# Mutating a minibinder against a Klebsiella DUF2076 protein

The target is a DUF2076 domain-containing protein from Klebsiella, and the sequence used may be just one domain of it.

Target sequence: MTDITELAQLRAELLSPAIGSNAHLRKIALSLVEALEKAQQRIEELESDLSEWTDCKHDGATYYDMSGQERCGRCGADI

The site spans two helices and their connecting loop. Leucines line the helices, Asp3, Glu6 and Glu13 form an acidic edge, and the loop runs through Ile19, Gly20, Ser21 and Asn22. The 84-residue binder faces it with its second and third helices.

Starting binder: PPDLKKKALEKVIEATKDEVKASDDETLKLIWKVAKAVADESDSLSSSEIRIYRRLFKLAYRIMSDPIAKALSQAAINLLEALA

Predicted structure:
Amino acid sequence: MTDITELAQLRAELLSPAIGSNAHLRKIALSLVEALEKAQQRIEELESDLSEWTDCKHDGATYYDMSGQERCGRCGADI
Amino acid sequence: PPDLKKKALEKVIEATKDEVKASDDETLKLIWKVAKAVADESDSLSSSEIRIYRRLFKLAYRIMSDPIAKALSQAAINLLEALA
Repeated sequence: MTDITELAQLRAELLSPAIGSNAHLRKIALSLVEALEKAQQRIEELESDLSEWTDCKHDGATYYDMSGQERCGRCGADI
Repeated sequence: PPDLKKKALEKVIEATKDEVKASDDETLKLIWKVAKAVADESDSLSSSEIRIYRRLFKLAYRIMSDPIAKALSQAAINLLEALA
């Protein structure tokens, strides 16, 4: 179960009227779930970008940056 | 035991209060507030609430890189596991 999926489950459980009686704690907990969802989504976006870099075969065209380092034209990685 | 875990959490909450107040990280502030509320309401949490908040703090521990967020989350987990 991914962290995003588990956060969605927690949100649904916190919205259920049967979980308990403390409205204050529930309200701030829902705000925390939302904040963690946004943070985890950003992490997954960055990890996806990084995976494209690390999974690139570097078998296409290359270019040279201003320092003279040869780089992959697809992902920008050092070659 | 629950009483020792609650006291440990309360110490982390107090020790981190000023740095959390000064922080621009809204997620850290929310973790502190939820941890404080869990400590304050620990005697009245239902079994469902204990399970839900334990899962929430485990996610906070995994997602947050800030050492204060991790310390608060771990102390809250320790209390909630003792209450379970």

All structures and binding effects here are computed, not measured. Each variant is compared with the template, the best design up to that point.

## Variant 1

Lysine 33 to glutamine in the binder is expected to leave affinity for the target intact. Both side chains only graze target Ile28, so the charge seems to matter little. The template stays.

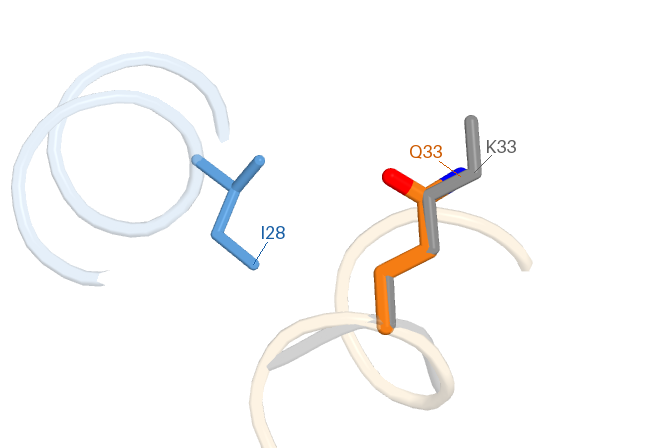
Lysine 33 to glutamine beside target Ile28, with the old side chain gray, the new one orange and target residues blue. Throughout, dashed lines are the polar contacts of just the one model drawn; the description keeps to bonds found in a majority of the models.

## Variant 2

Introduced into this binder, arginine 55 to tryptophan is a neutral change for predicted binding. Arginine forms salt bridges with target Glu6 and Glu13. Tryptophan instead hydrogen-bonds to Glu6 and lies against Glu6, Gln9 and Leu10, packing that may compensate for the lost charge. It is not kept.

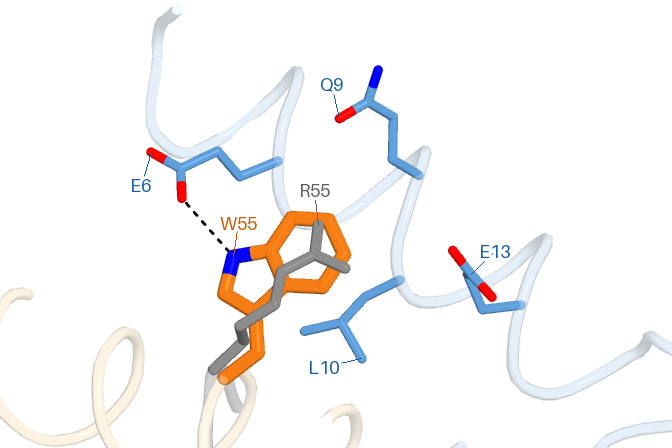
Arginine 55 to tryptophan, with target Glu6, Gln9, Leu10 and Glu13.

## Variant 3

Upon mutating proline 1 to glycine, the complex is predicted to form more readily. Neither residue makes steady contact with the target, and binder Glu49 loses its packing on target Gly20, so the contacts do not explain the gain. This becomes the template.

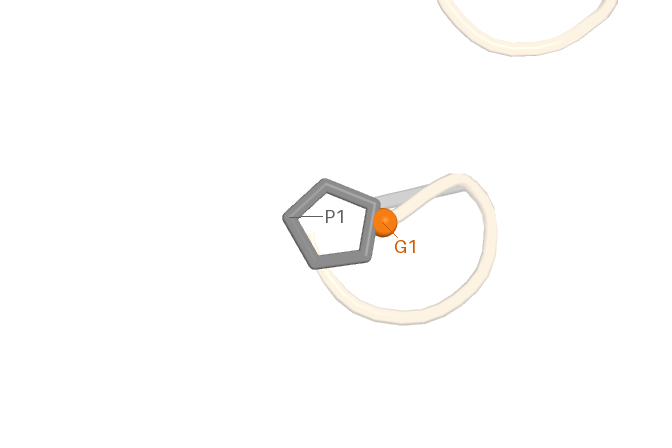
Proline 1 to glycine, with no target residue close enough to draw.

## Variant 4

There is reason to expect that leucine 30 to phenylalanine makes binding weaker. Both pack against target Ser31 and Leu32. The ring finds no new partner and may fit less comfortably, so leucine stays.

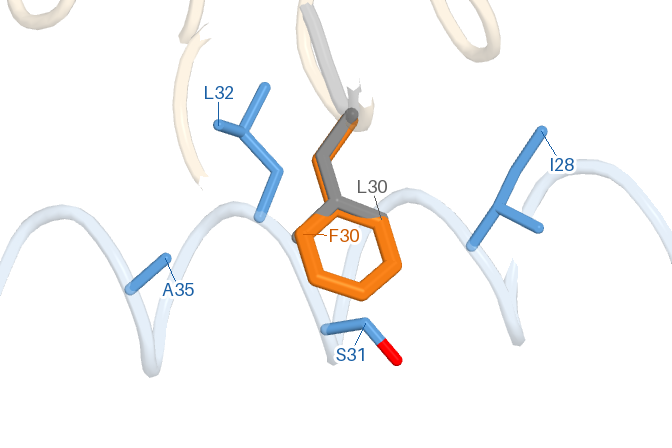
Leucine 30 to phenylalanine, with target Ile28, Ser31, Leu32 and Ala35.

## Variant 5

With glutamate 49 to arginine, tyrosine 53 to phenylalanine, arginine 55 to glutamate and alanine 60 to valine, predicted binding trails far behind the template's. Binder Arg49 gains a backbone hydrogen bond to target Ile19, and Val60 still meets target Leu36, but Phe53 loses target Leu14. Glu55 gives up the salt bridges and brings negative charge to the acidic edge, a plausible but unisolated cause. Binder Ala37 and Val38 also leave target Leu25. Nothing is kept.

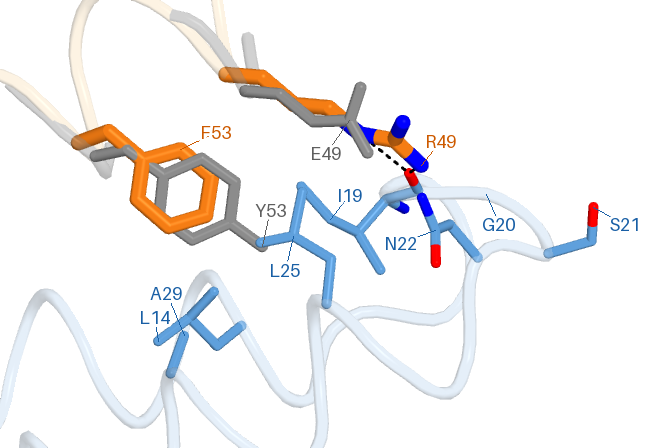
Glutamate 49 to arginine and tyrosine 53 to phenylalanine, with target Leu14, Ile19 to Asn22, Leu25 and Ala29.

## Variant 6

Lysine 17 to glutamate is expected to leave affinity unchanged. Neither residue at this first-helix position engages the target, which probably explains why reversing the charge is tolerated. The template stays.

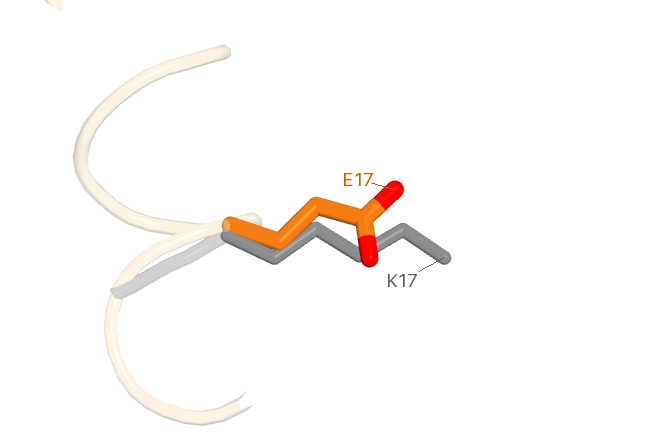
Lysine 17 to glutamate, with no target residue within drawing range.

## Variant 7

In this binder, leucine 59 to histidine is a predicted setback for binding. Histidine keeps leucine's packing on target Asp3, Glu6 and Leu7, and adds hydrogen bonds to both acids. These may not repay the cost of removing a polar ring from water. Leucine is retained.

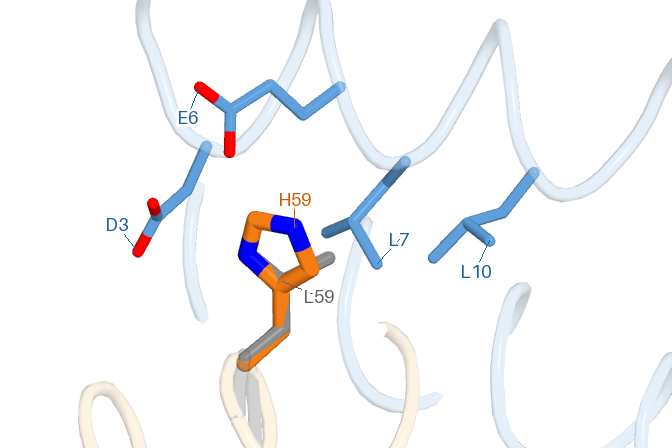
Leucine 59 to histidine, with target Asp3, Glu6, Leu7 and Leu10.

## Variant 8

Upon mutating alanine 35 to serine, the modelled complex forms about as readily. Neither residue holds a contact with the target, although binder Glu41 now rests against target Asn22. The template is unchanged.

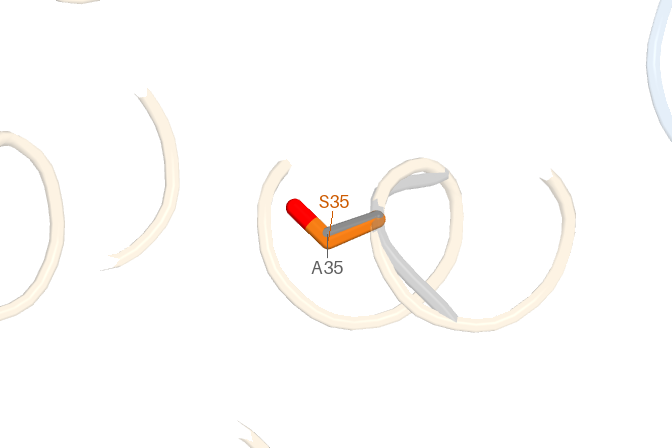
Alanine 35 to serine, with no target residue near enough to show.

## Variant 9

Together, valine 34 to alanine, glutamate 49 to phenylalanine, leucine 56 to arginine and arginine 62 to glutamate can be expected to make binding much weaker. No reliable bound arrangement emerges, and the set is dropped.

The template suggests reasons. Its Val34 covers target Ile28 and Leu32, its Leu56 sits among target Leu10, Ala29, Leu32 and Val33, and its Arg62 pairs with target Asp3 and Glu6. The mutations would shrink the first contact, bury a charge at the second and make the third repulsive.

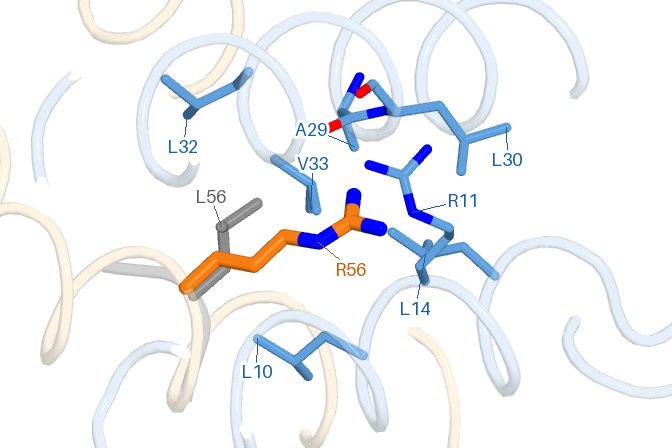
Leucine 56 to arginine, laid onto the earlier design's pose, with target residues including Leu10, Ala29, Leu32 and Val33.

## Variant 10

Combining tyrosine 53 to alanine, arginine 55 to serine, leucine 59 to methionine and isoleucine 63 to threonine gives predicted binding that falls short of the template's. Binder Ala53 cannot replace tyrosine's packing on target Leu14, Leu25 and Ala29, and Ser55 makes no salt bridges. Binder Met59 extends to target Leu36, which Thr63 still touches, but apparently this does not offset the losses. None is adopted.

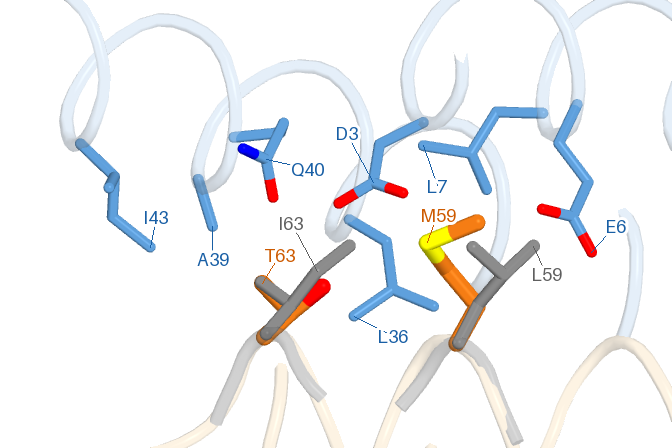
Leucine 59 to methionine and isoleucine 63 to threonine, with target residues including Glu6, Leu7 and Leu36.

## Variant 11

Lysine 33 to phenylalanine, glutamate 49 to histidine, leucine 59 to histidine and alanine 60 to leucine are jointly expected to lower affinity sharply. The binder has no dependable placement, so contacts cannot be read. Binder His59 is already unfavorable alone, and Leu60 may crowd target Leu36, where alanine fits. The template stands.

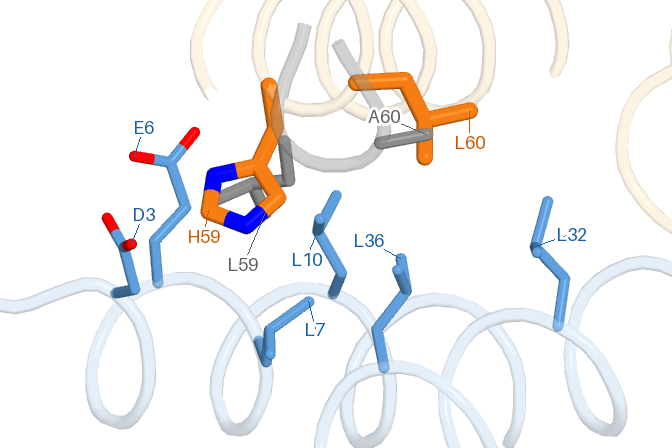
Leucine 59 to histidine and alanine 60 to leucine, with target residues including Leu7, Leu32 and Leu36.

## Variant 12

Introduced together, valine 38 to isoleucine, arginine 55 to asparagine, leucine 56 to isoleucine and leucine 59 to arginine are a setback for computed binding. Binder Ile38 keeps target Leu25, and Ile56 trades target Ala29 for Leu14. Arg59 gains salt bridges to target Asp3 and Glu6, but Asn55 makes none and binder Arg62 loses Glu6. The new arginine may partly be competing for the same acid. The set is discarded.

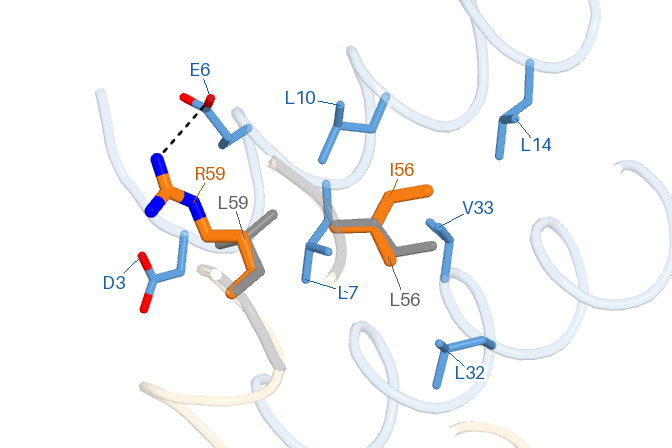
Leucine 56 to isoleucine and leucine 59 to arginine, with target residues including Asp3, Glu6, Leu14 and Leu32.

## Variant 13

With lysine 33 to glutamine, alanine 35 to serine, glutamate 41 to proline and arginine 51 to lysine, the complex is predicted to form more readily. None of the four makes more than a glancing contact. Nearby, however, binder Ser42 now hydrogen-bonds to target Asn22, and binder Asp43 to target Ser21.

Proline restricts the backbone and may hold this binder loop in a suitable shape. The first two mutations are neutral alone, but no variant separates Pro41 from Lys51. All four enter the template.

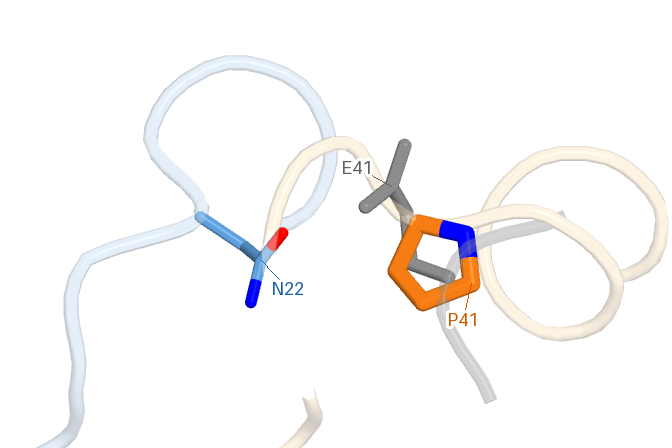
Glutamate 41 to proline, beside target Asn22.

## Variant 14

There is reason to expect that threonine 27 to isoleucine, serine 44 to leucine, tyrosine 53 to leucine and isoleucine 63 to tyrosine together weaken binding. Binder Ile27 keeps its partners, Leu44 adds a backbone hydrogen bond to target Asn22, and Tyr63 exchanges target Gln40 for Ala39 and Ile43. But Leu53 loses target Leu14 and Ala29, while binder Val38 and Ala60 lose their packing. Gains at the rim may not cover losses in the center, and the template stays.

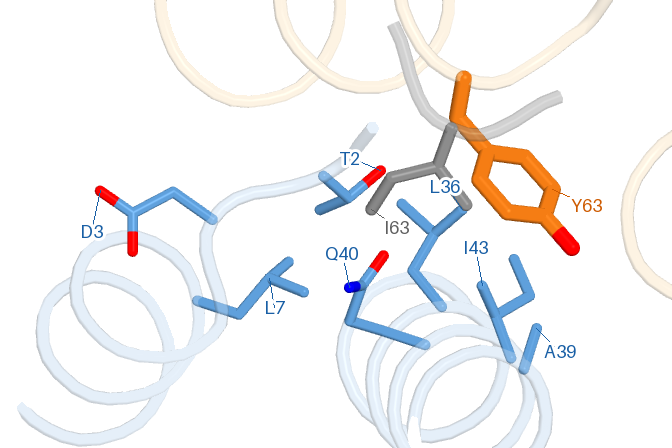
Isoleucine 63 to tyrosine, with target residues including Leu36, Ala39, Gln40 and Ile43.

## Variant 15

With leucine 30 to tyrosine, leucine 45 to methionine, glutamate 49 to arginine and tyrosine 53 to threonine, modelled binding lags far behind the template's. Binder Tyr30 adds no partners, and Met45 and Thr53 only brush target Leu25. In this template Glu49 hydrogen-bonds to target Asn22, whereas arginine bonds to the Ile19 backbone. Binder Asp43 also releases target Ser21. Both central packing and loop contacts seem to suffer, and nothing is carried forward.

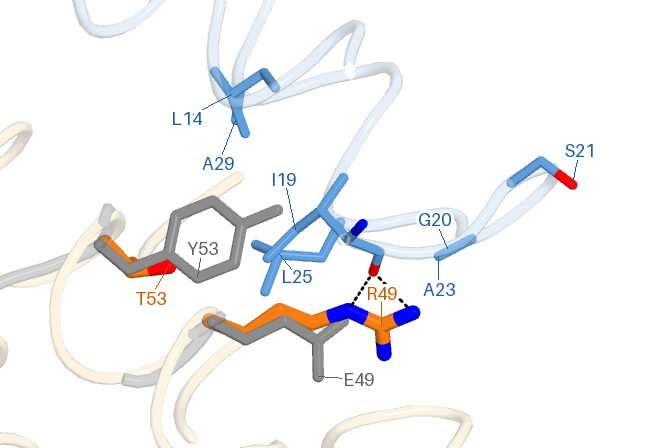
Glutamate 49 to arginine and tyrosine 53 to threonine, with target residues including Leu14, Ile19, Ser21 and Leu25.

## Variant 16

Isoleucine 31 to valine, serine 48 to glutamine, leucine 59 to asparagine and methionine 64 to phenylalanine are together expected to lower affinity. Binder Val31 and Gln48 preserve their contacts, but Asn59 retains only target Leu7, and Phe64 loses target Leu36. Binder Leu56 also leaves target Leu10. Thinner packing is a likely cause, and the template stays.

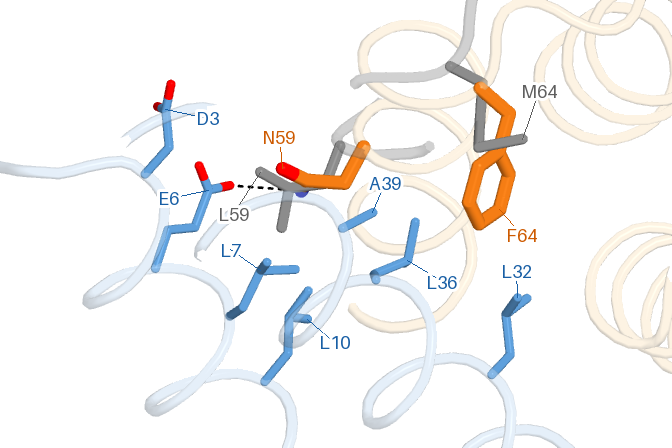
Leucine 59 to asparagine and methionine 64 to phenylalanine, with target residues including Leu7, Leu10 and Leu36.

## What this target wants

The best design is variant 13, which carries Gly1, Gln33, Ser35, Pro41 and Lys51. It is predicted to bind far better than the start, with a confidently modelled interface.

Final binder: GPDLKKKALEKVIEATKDEVKASDDETLKLIWQVSKAVADPSDSLSSSEIKIYRRLFKLAYRIMSDPIAKALSQAAINLLEALA

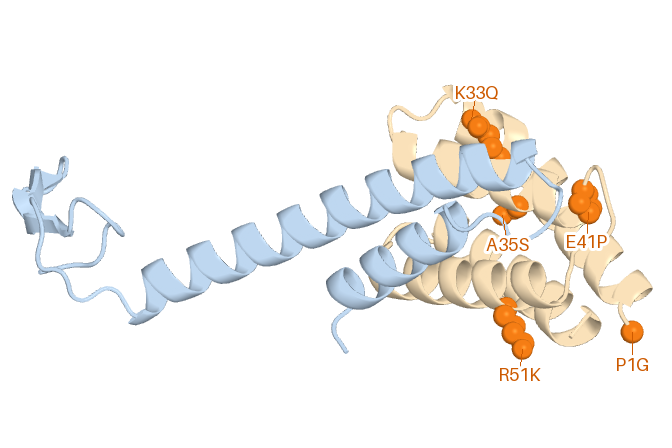
The final complex, with the target pale blue, the binder pale orange and side chains that differ from the start as orange spheres.

The predictions favor a well-fitted hydrophobic center. Binder Leu30, Ile31, Val34 and Leu56 surround target Leu32, Ala37 and Val38 meet target Leu25, and Ala60, Ile63 and Met64 cover target Leu36. Binder Ile52 and Tyr53 pack on target Leu14. Every variant replacing Tyr53 or Leu59 fares worse, though Tyr53 is never changed alone.

At the acidic edge, the favored design has arginines at binder positions 55 and 62, with tryptophan tolerated at 55. At the target's loop, it offers hydrogen bonds from binder Ser42, Asp43, Ser46 and Glu49, possibly supported by Pro41.

The predictions argue against phenylalanine at binder position 30 and histidine at 59. Less certainly, because they come from combined mutations, they also disfavor acids at 55 or 62, a charge at 56, small residues at 53 and extra bulk at 60.